Reshaping a nanobody against a peptidyl-prolyl cis-trans isomerase

An arginine projects from a strand at this site, offering a positive charge and hydrogen-bond donors amid hydrophobic side chains and polar loops. It belongs to the target, a peptidyl-prolyl cis-trans isomerase, and the binder facing it is a nanobody.

Target sequence: MLSNQKNRENKTTTINEDFVGDKIKLETNQGDILIGLYSDMSITTENFKKLTENKIYDGVIFHRVIDGFMIQGGDPTGTGYGDPSIESIQDEFTHNGGNLNIRGTIAMANSGPNTGSSQFFINLVDNSFLNDKHPVFGEVIKGMEIVDKIAKVETNENDKPLEDVVILKASLAK

Starting nanobody: QVQLVESGGGLVQVGGSLRLSCVVSGSEFYDQPMGWYRQAPGKRREMVADIFSPDRMKYAGSVKGRFTISRDNAKKTSYLQMNNVKPEDTGVYYCRLNYTVPYWGQGTQVTVSS

Folding the sequences together gives this model.
Amino acid sequence: MLSNQKNRENKTTTINEDFVGDKIKLETNQGDILIGLYSDMSITTENFKKLTENKIYDGVIFHRVIDGFMIQGGDPTGTGYGDPSIESIQDEFTHNGGNLNIRGTIAMANSGPNTGSSQFFINLVDNSFLNDKHPVFGEVIKGMEIVDKIAKVETNENDKPLEDVVILKASLAK
Amino acid sequence: QVQLVESGGGLVQVGGSLRLSCVVSGSEFYDQPMGWYRQAPGKRREMVADIFSPDRMKYAGSVKGRFTISRDNAKKTSYLQMNNVKPEDTGVYYCRLNYTVPYWGQGTQVTVSS
Repeated sequence: MLSNQKNRENKTTTINEDFVGDKIKLETNQGDILIGLYSDMSITTENFKKLTENKIYDGVIFHRVIDGFMIQGGDPTGTGYGDPSIESIQDEFTHNGGNLNIRGTIAMANSGPNTGSSQFFINLVDNSFLNDKHPVFGEVIKGMEIVDKIAKVETNENDKPLEDVVILKASLAK
Repeated sequence: QVQLVESGGGLVQVGGSLRLSCVVSGSEFYDQPMGWYRQAPGKRREMVADIFSPDRMKYAGSVKGRFTISRDNAKKTSYLQMNNVKPEDTGVYYCRLNYTVPYWGQGTQVTVSS
């Protein structure tokens, strides 16, 4: 298996039409984001797909947006404290090539080991200090410019957008 | 339980210097982004500085060039070096750990006297 270090400049590509694996589309009020899911991250990706199919993400905001770092959403309560009715999953660091929180990847938010449930974030830059703590389970394959647009919205002192950025619908893409 | 404890506040003369410290306890995620915010009487809490990594920092325009944020992950500590302080720097300074939700310290008072 080739090392990913030699192809770092391609990791931020705007389109990866050759992505093999399941895909989730997030239709937002800022535009559409298409996420490819890593098939070797089965605990995490099956959880994300299940929550998507159960419409858990429909109407959910990006409640925490930090330019130069990441955008975070997926809490049905919109508060960042999470919904206790959604079960936590085990942290999965098994992706071939390593658990790399690099620009354009999607990872599980959490409040400690094995506490991830529904919340996720999309890395805006390379955030290697997260690699030991936040399972990376996919990547943006289309719409990274929409993610970058969301990153620039005006936010309050808790990094919450002043005008809601809303996932209107999340769905499996064919 | 995550706790943030600020220290180093106090009285400082205009043009002087002060160094604030914030120690994080009760968390394995002490290497998450940290920041310093301040609140003057009758005003909203405002960002002063954020640090995402040892070489990636962001500052409010009003403090740029005078204040420096840094961190020591081994000590689970963030620092705010305040130089050339002005009366408008007076306020309660809060440390923030920016994880899934922001965690705040109780604050440390800085008073700039003429």

Residues are numbered sequentially along each chain, not by an antibody scheme. All structures and binding outcomes here are computed, and none comes from an experiment. Each candidate mutates the running best, initially the starting nanobody.

Problem. Binder Asp31 in CDR1 grazes target Phe129 and Lys133, while binder Thr100 in CDR3 rests against target Ala109 and Asn110. What does p.Asp31Gly + p.Thr100Tyr do?

Solution. Predicted binding is reduced, and the candidate is dropped. No reliable pose emerges. Glycine may loosen CDR1, or the larger ring may not fit in this setting, but the effects cannot be separated.

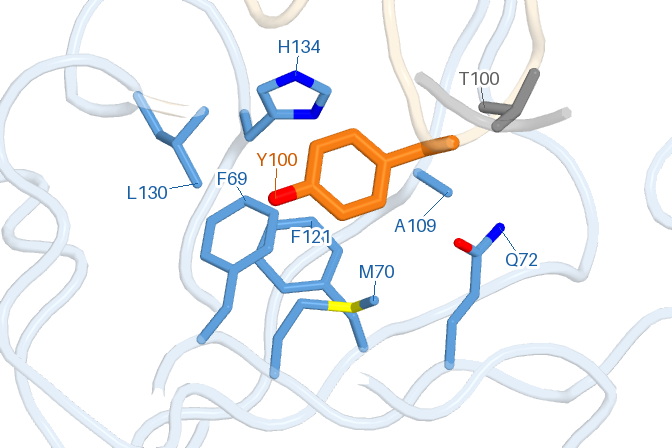
Mutation p.Thr100Tyr, with the old side chain gray, the new one orange, and target residues including Gln72, Ala109 and Phe121 blue. The close-ups each come from a single predicted structure, whose polar contacts are dashed; the text counts only contacts that most of the models share.

Problem. Binder Asn98 in CDR3 hydrogen-bonds to target Arg64 and Asp159. How does p.Asn98Ser fare?

Solution. Predicted binding is essentially unchanged, so the running best stays. Serine keeps the bonds to Arg64 but misses Asp159, and binder Glu28 and Tyr99 lose packing with target Pro113 and Asn110, respectively. A small hydroxyl seems an adequate partner for the arginine.

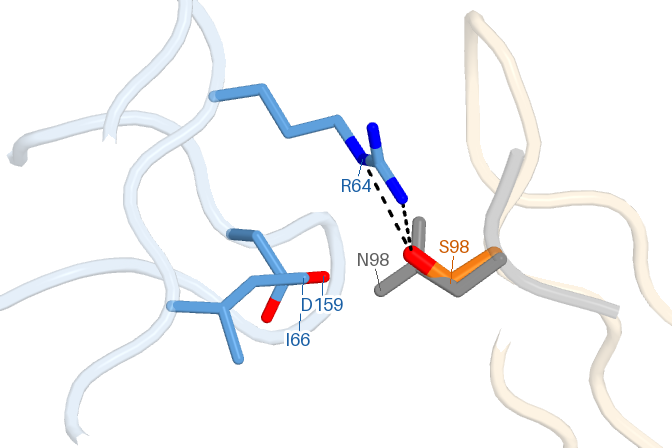
Mutation p.Asn98Ser beside target Arg64, Ile66 and Asp159.

Problem. Binder Pro33 in CDR1 lies against target Phe69 and Phe129, and binder Pro102 in CDR3 against target Asn158. What follows from p.Pro33Met + p.Pro102Glu?

Solution. Computed binding goes down, with no dependable pose, and neither mutation is kept. Removing prolines may make the loops floppier, and glutamate may be repelled by target Glu157 and Asp159.

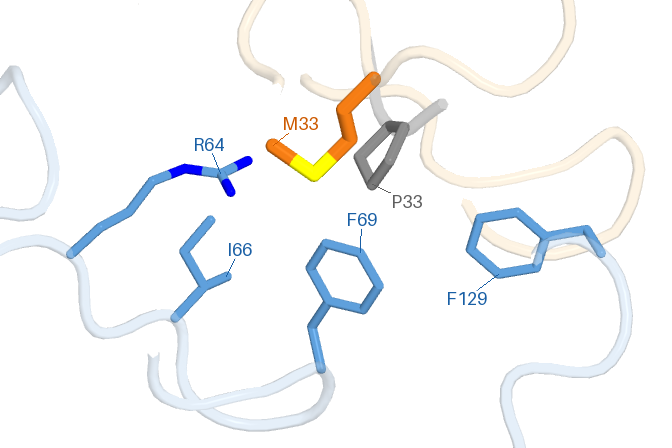
Mutation p.Pro33Met with target Arg64, Ile66, Phe69 and Phe129.

Problem. Binder Phe29 in CDR1 has no lasting target contact, whereas binder Phe52 in CDR2 meets target Ile66 and Phe69. What happens with p.Phe29Leu + p.Phe52Thr?

Solution. Computed binding holds about level, and the running best stands. Neither new residue steadily touches the target, and the nanobody sits differently, so the result does not show that Phe52 is dispensable in the original pose.

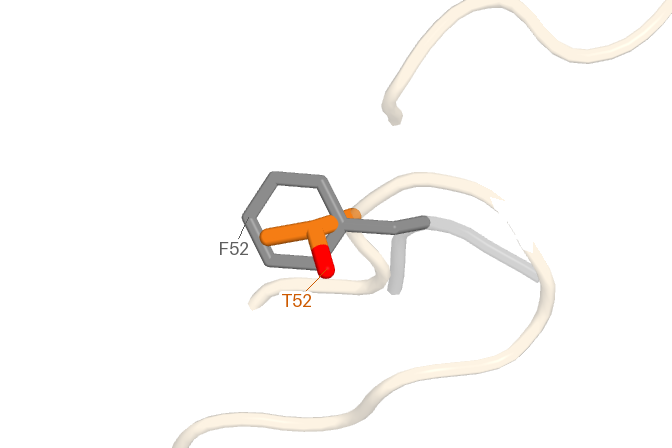
Mutation p.Phe52Thr, with the old binder laid onto the new pose and no target residue near enough to draw.

Problem. Binder Tyr99 in CDR3 nestles against target Asn110 and Ser111 and hydrogen-bonds to their backbone and that of Gly112. Its own backbone bonds to target Arg64. What is expected of p.Tyr99Lys?

Solution. It is expected to reduce affinity and is set aside. The nanobody can no longer be placed with confidence, suggesting that this design relies on the ring and hydroxyl to hold that target loop.

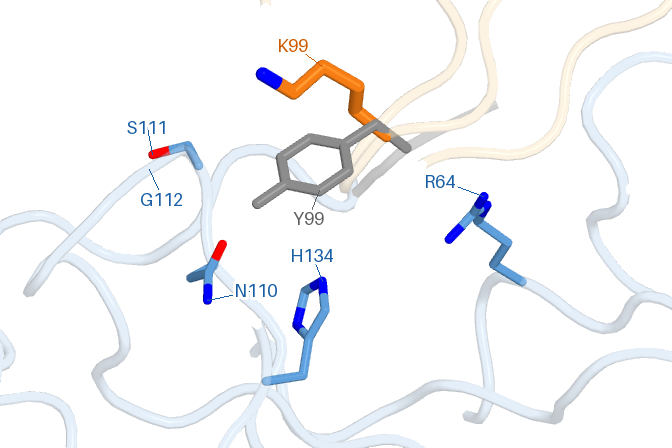
Mutation p.Tyr99Lys near target Arg64, Asn110, Ser111 and Gly112.

Problem. Binder Asp31 brushes target Phe129 and Lys133, and binder Pro33 contacts target Phe69 and Phe129. How does p.Asp31Asn + p.Pro33Lys compare?

Solution. Predicted binding is reduced, the pose is uncertain, and the pair is discarded. Lysine plausibly suits the hydrophobic patch poorly, though losing the aspartate's charge could also matter.

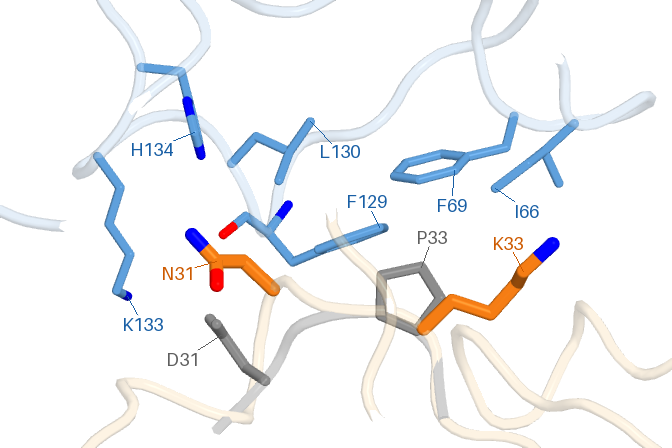
Mutations p.Asp31Asn + p.Pro33Lys laid onto the earlier pose, with target Phe69, Phe129, Lys133 and His134.

Problem. Binder Asn98 bonds to target Arg64 and Asp159, and binder Pro102 leans on target Asn158. What does p.Asn98Ser + p.Pro102Thr bring?

Solution. Predicted binding is greatly improved, and this becomes the running best. Ser98 keeps both partners, while Thr102 touches Asn158 and hydrogen-bonds to its backbone. Binder Trp104 gains contact with target Glu157, although binder Glu28 leaves target Pro113 and binder Tyr99 loses its bond to target Ser111. Serine alone makes little difference, so threonine appears decisive, perhaps because it can donate hydrogen bonds and proline cannot. Whether it needs Ser98 is untested.

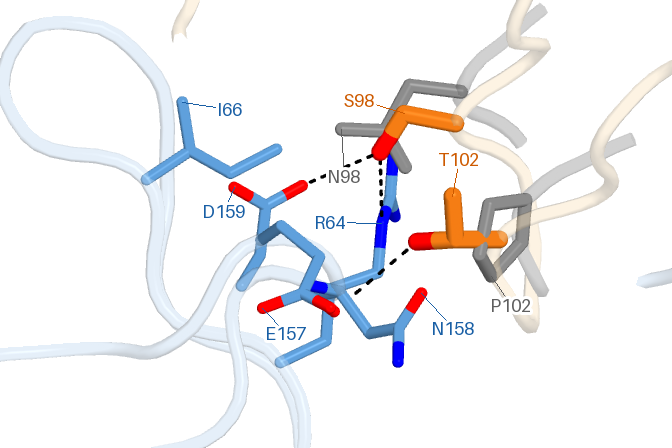
Mutations p.Asn98Ser + p.Pro102Thr with target Arg64, Glu157, Asn158 and Asp159.

Problem. Binder Pro33 now rests on target Phe69, and binder Lys58 in CDR2 has no steady partner. What is the effect of p.Pro33Ile + p.Lys58Arg?

Solution. Computed binding goes up, and both mutations are carried forward. Ile33 stays on Phe69, and Arg58 hydrogen-bonds to the backbone of target Asp67. Binder Asp31 now touches target Leu130 and bonds to His134, while binder Phe52 reaches target Phe129. A branched hydrocarbon suits the aromatic patch and arginine suits backbone carbonyls, so either mutation could contribute.

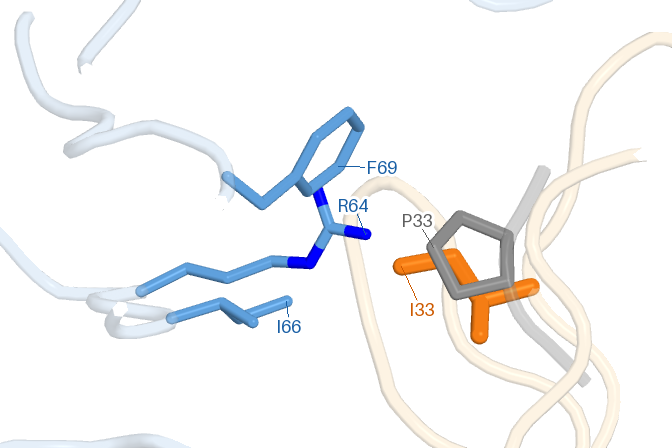
Mutation p.Pro33Ile beside target Arg64, Ile66 and Phe69.

Problem. In this running best, binder Tyr99 hydrogen-bonds to target Arg64 and Asn110 and lies along Asn110 and Ser111. What does p.Tyr99Lys do here?

Solution. Predicted binding is about unchanged, and tyrosine stays. Lysine retains bonds to Arg64 and the Asn110 side chain but gives up the packing, and binder Asp31 leaves target Leu130. Contacts gained since the start may cushion the loss of the ring.

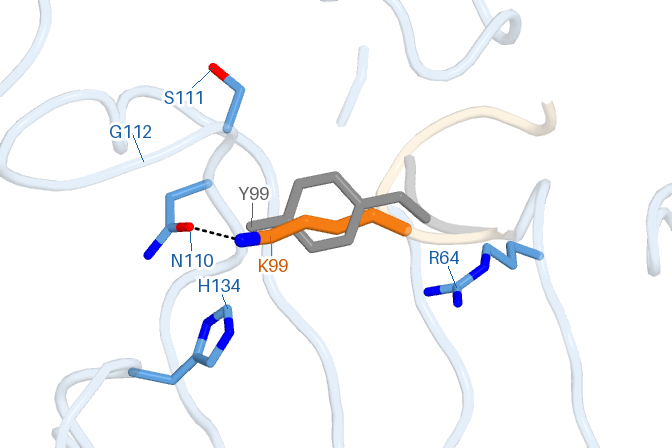
Mutation p.Tyr99Lys with target Arg64, Asn110, Ser111 and His134.

Problem. Binder Tyr30 in CDR1 covers target Gly112, Pro113 and Lys133, and binder Thr100 bonds to the backbone of target Gly80. How does p.Tyr30Asp + p.Thr100Gly fare?

Solution. Computed binding hardly moves, and neither mutation is adopted. Asp30 only skims Lys133, and Gly100 lightly touches target His63, Arg64, Gln72 and Gly80. Binder Asp31 loses target Leu130, and binder Tyr99 its bond to Arg64. The contacts do not explain why these losses are tolerated.

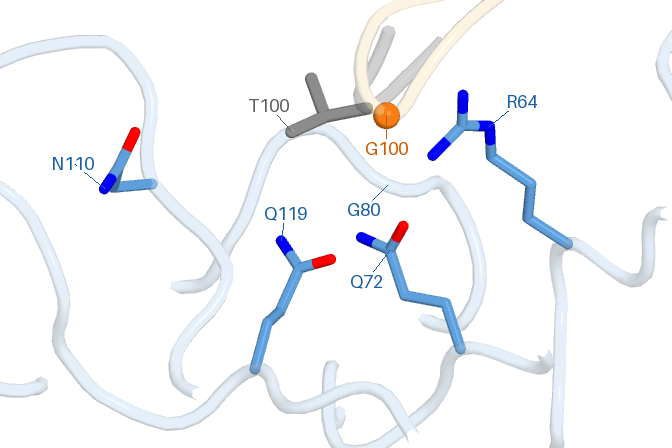
Mutation p.Thr100Gly near target Arg64, Gln72 and Gly80.

Problem. Binder Pro54 in CDR2 makes no consistent contact, and binder Thr100 still bonds to target Gly80. What comes of p.Pro54Asp + p.Thr100Gly?

Solution. Predicted binding stays much the same, leaving the running best in place. Asp54 meets target Phe129 as binder Phe52 leaves it, and Gly100 makes only faint contacts. Binder Arg56 and Tyr99 lose bonds to target Asp126 and Arg64, respectively. Both Gly100 candidates suggest that Thr100 contributes little.

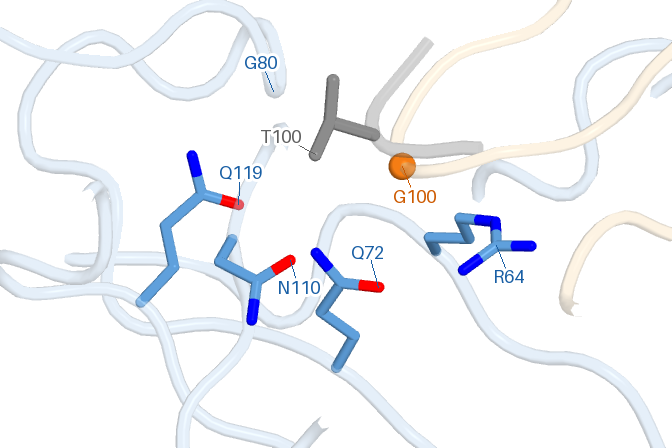
Mutation p.Thr100Gly with target Arg64, Gln72, Gly80 and Asn110.

Problem. Binder Ile33 touches target Phe69, and binder Ser98 bonds to target Arg64. What about p.Ile33Val + p.Ser98Val?

Solution. Expected affinity is about the same, and the pair is not kept. Val33 still meets Phe69, Val98 lies against target Arg64 and Ile66, and binder Thr100 gains target Ser111. Binder Asp31 loses target Leu130 and His134, and binder Arg56 its bond to target Gly68. New packing may offset the lost hydrogen bonds.

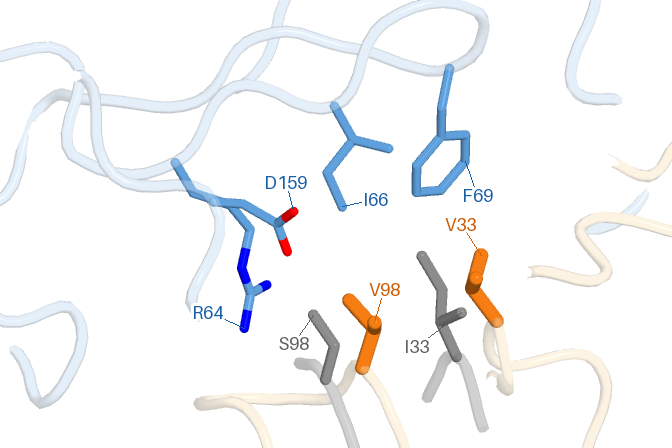
Mutations p.Ile33Val + p.Ser98Val with target Arg64, Ile66, Phe69 and Asp159.

Problem. Binder Thr100 hydrogen-bonds to the backbone of target Gly80. What does p.Thr100Tyr do by itself?

Solution. Predicted binding is improved, and Tyr100 joins the running best. Its ring settles against target Tyr81 and Ser111, while binder Tyr99 regains bonds to the backbone of target Ser111 and Gly112. The ring probably fills space that threonine leaves open. The earlier loss with this mutation may reflect the accompanying p.Asp31Gly or the different background.

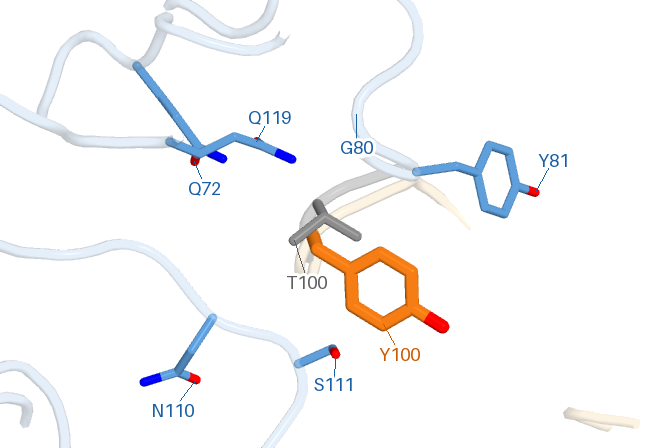
Mutation p.Thr100Tyr among target Gly80, Tyr81, Asn110 and Ser111.

Problem. Binder Ser98 hydrogen-bonds to target Arg64. How does p.Ser98Gly compare?

Solution. Computed binding goes down, so serine remains. Glycine makes only glancing contact with Arg64. It offers neither the polar group of serine or asparagine nor the packing of valine, and it may also loosen CDR3.

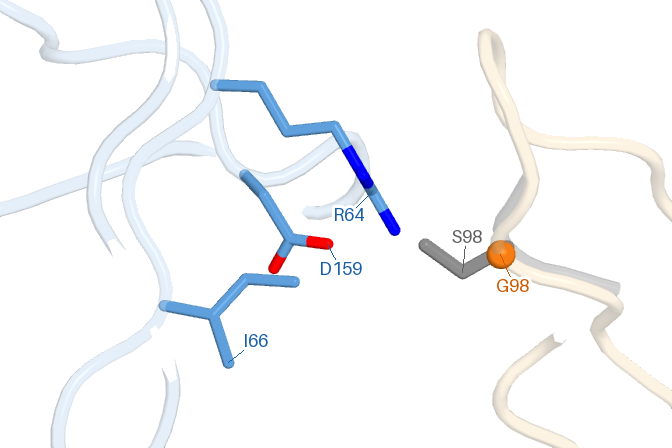
Mutation p.Ser98Gly beside target Arg64, Ile66 and Asp159.

Problem. Binder Asp31 touches target Leu130 and bonds to His134, while binder Thr102 rests against target Asn158. What results from p.Asp31Ile + p.Thr102Arg?

Solution. Predicted binding is sharply reduced, and the candidate is dropped. Ile31 finds no steady partner. Arg102 touches Asn158 and bonds to its backbone, but brings positive charge close to target Arg64. Binder Tyr30 and Gln32 gain contacts, while binder Tyr99 loses its bond to target Ser111. Charge repulsion and the lost Asp31 contacts are both plausible causes.

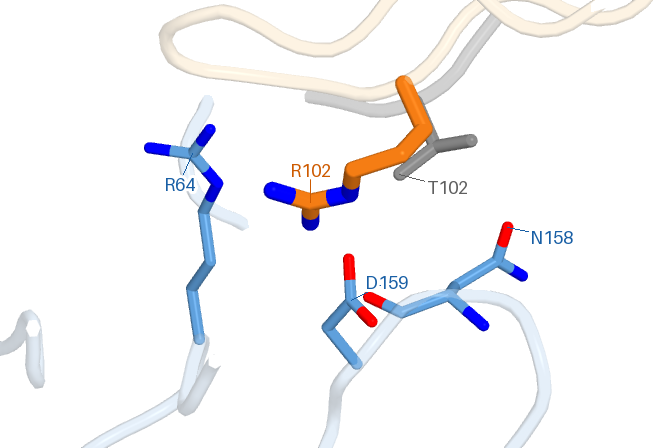
Mutation p.Thr102Arg with target Arg64, Asn158 and Asp159.

Problem. Binder Tyr100 lies against target Tyr81 and Ser111. What is the effect of p.Tyr100Lys?

Solution. The mutation is expected to reduce affinity, so tyrosine is retained. Lysine touches and hydrogen-bonds to Ser111 but misses Tyr81. Binder Asp31 loses target Leu130, and binder Tyr99 its bond to Ser111. A flexible, charged chain seems a poor substitute for aromatic packing.

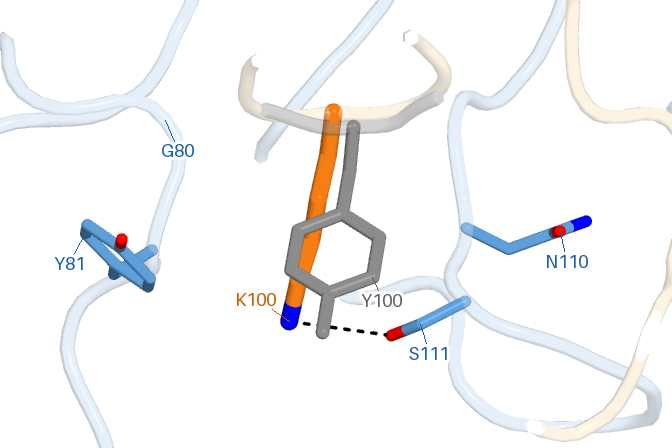
Mutation p.Tyr100Lys near target Gly80, Tyr81, Asn110 and Ser111.

The overall best carries p.Pro33Ile + p.Lys58Arg + p.Asn98Ser + p.Thr100Tyr + p.Pro102Thr. Its predicted binding is greatly improved over the start, and its interface is modelled with confidence.

Final nanobody: QVQLVESGGGLVQVGGSLRLSCVVSGSEFYDQIMGWYRQAPGKRREMVADIFSPDRMRYAGSVKGRFTISRDNAKKTSYLQMNNVKPEDTGVYYCRLSYYVTYWGQGTQVTVSS

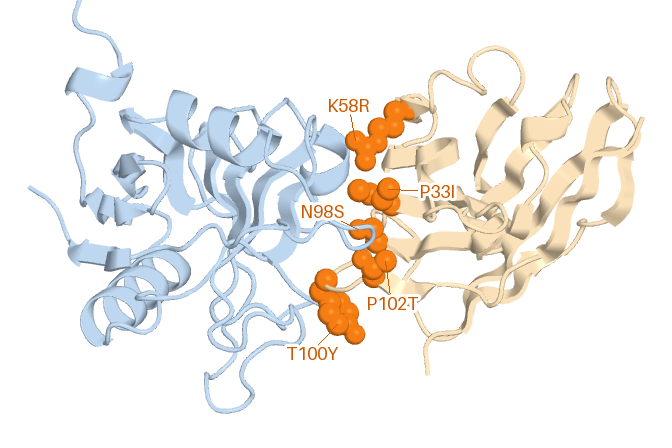
The final complex, with the target pale blue, the binder pale orange, and side chains that differ from the start as orange spheres.

The predictions favor a CDR3 that engages target Arg64 and the surrounding loops. Binder position 98 suits a small side chain that bonds to or lies against the arginine. Tyrosines at 99 and 100, together with Val101, cover the target loops around Ser111 and Tyr81, and threonine at binder position 102 suits target Asn158. Binder Arg45 and Arg96 form salt bridges with target Glu157 and Asp159, respectively, though neither arginine is tested by mutation.

In the other loops, the favored design sets hydrophobic binder Ile33 and Phe52 against target Phe69, pairs binder Asp31 with target His134, and reaches the target backbone with binder Arg56 and Arg58. The predictions disfavor glycine at binder position 98, lysine in place of Tyr100 and, in the starting design, lysine at 99. Paired mutations warn less certainly against lysine at 33, charged residues at 102, and giving up Asp31.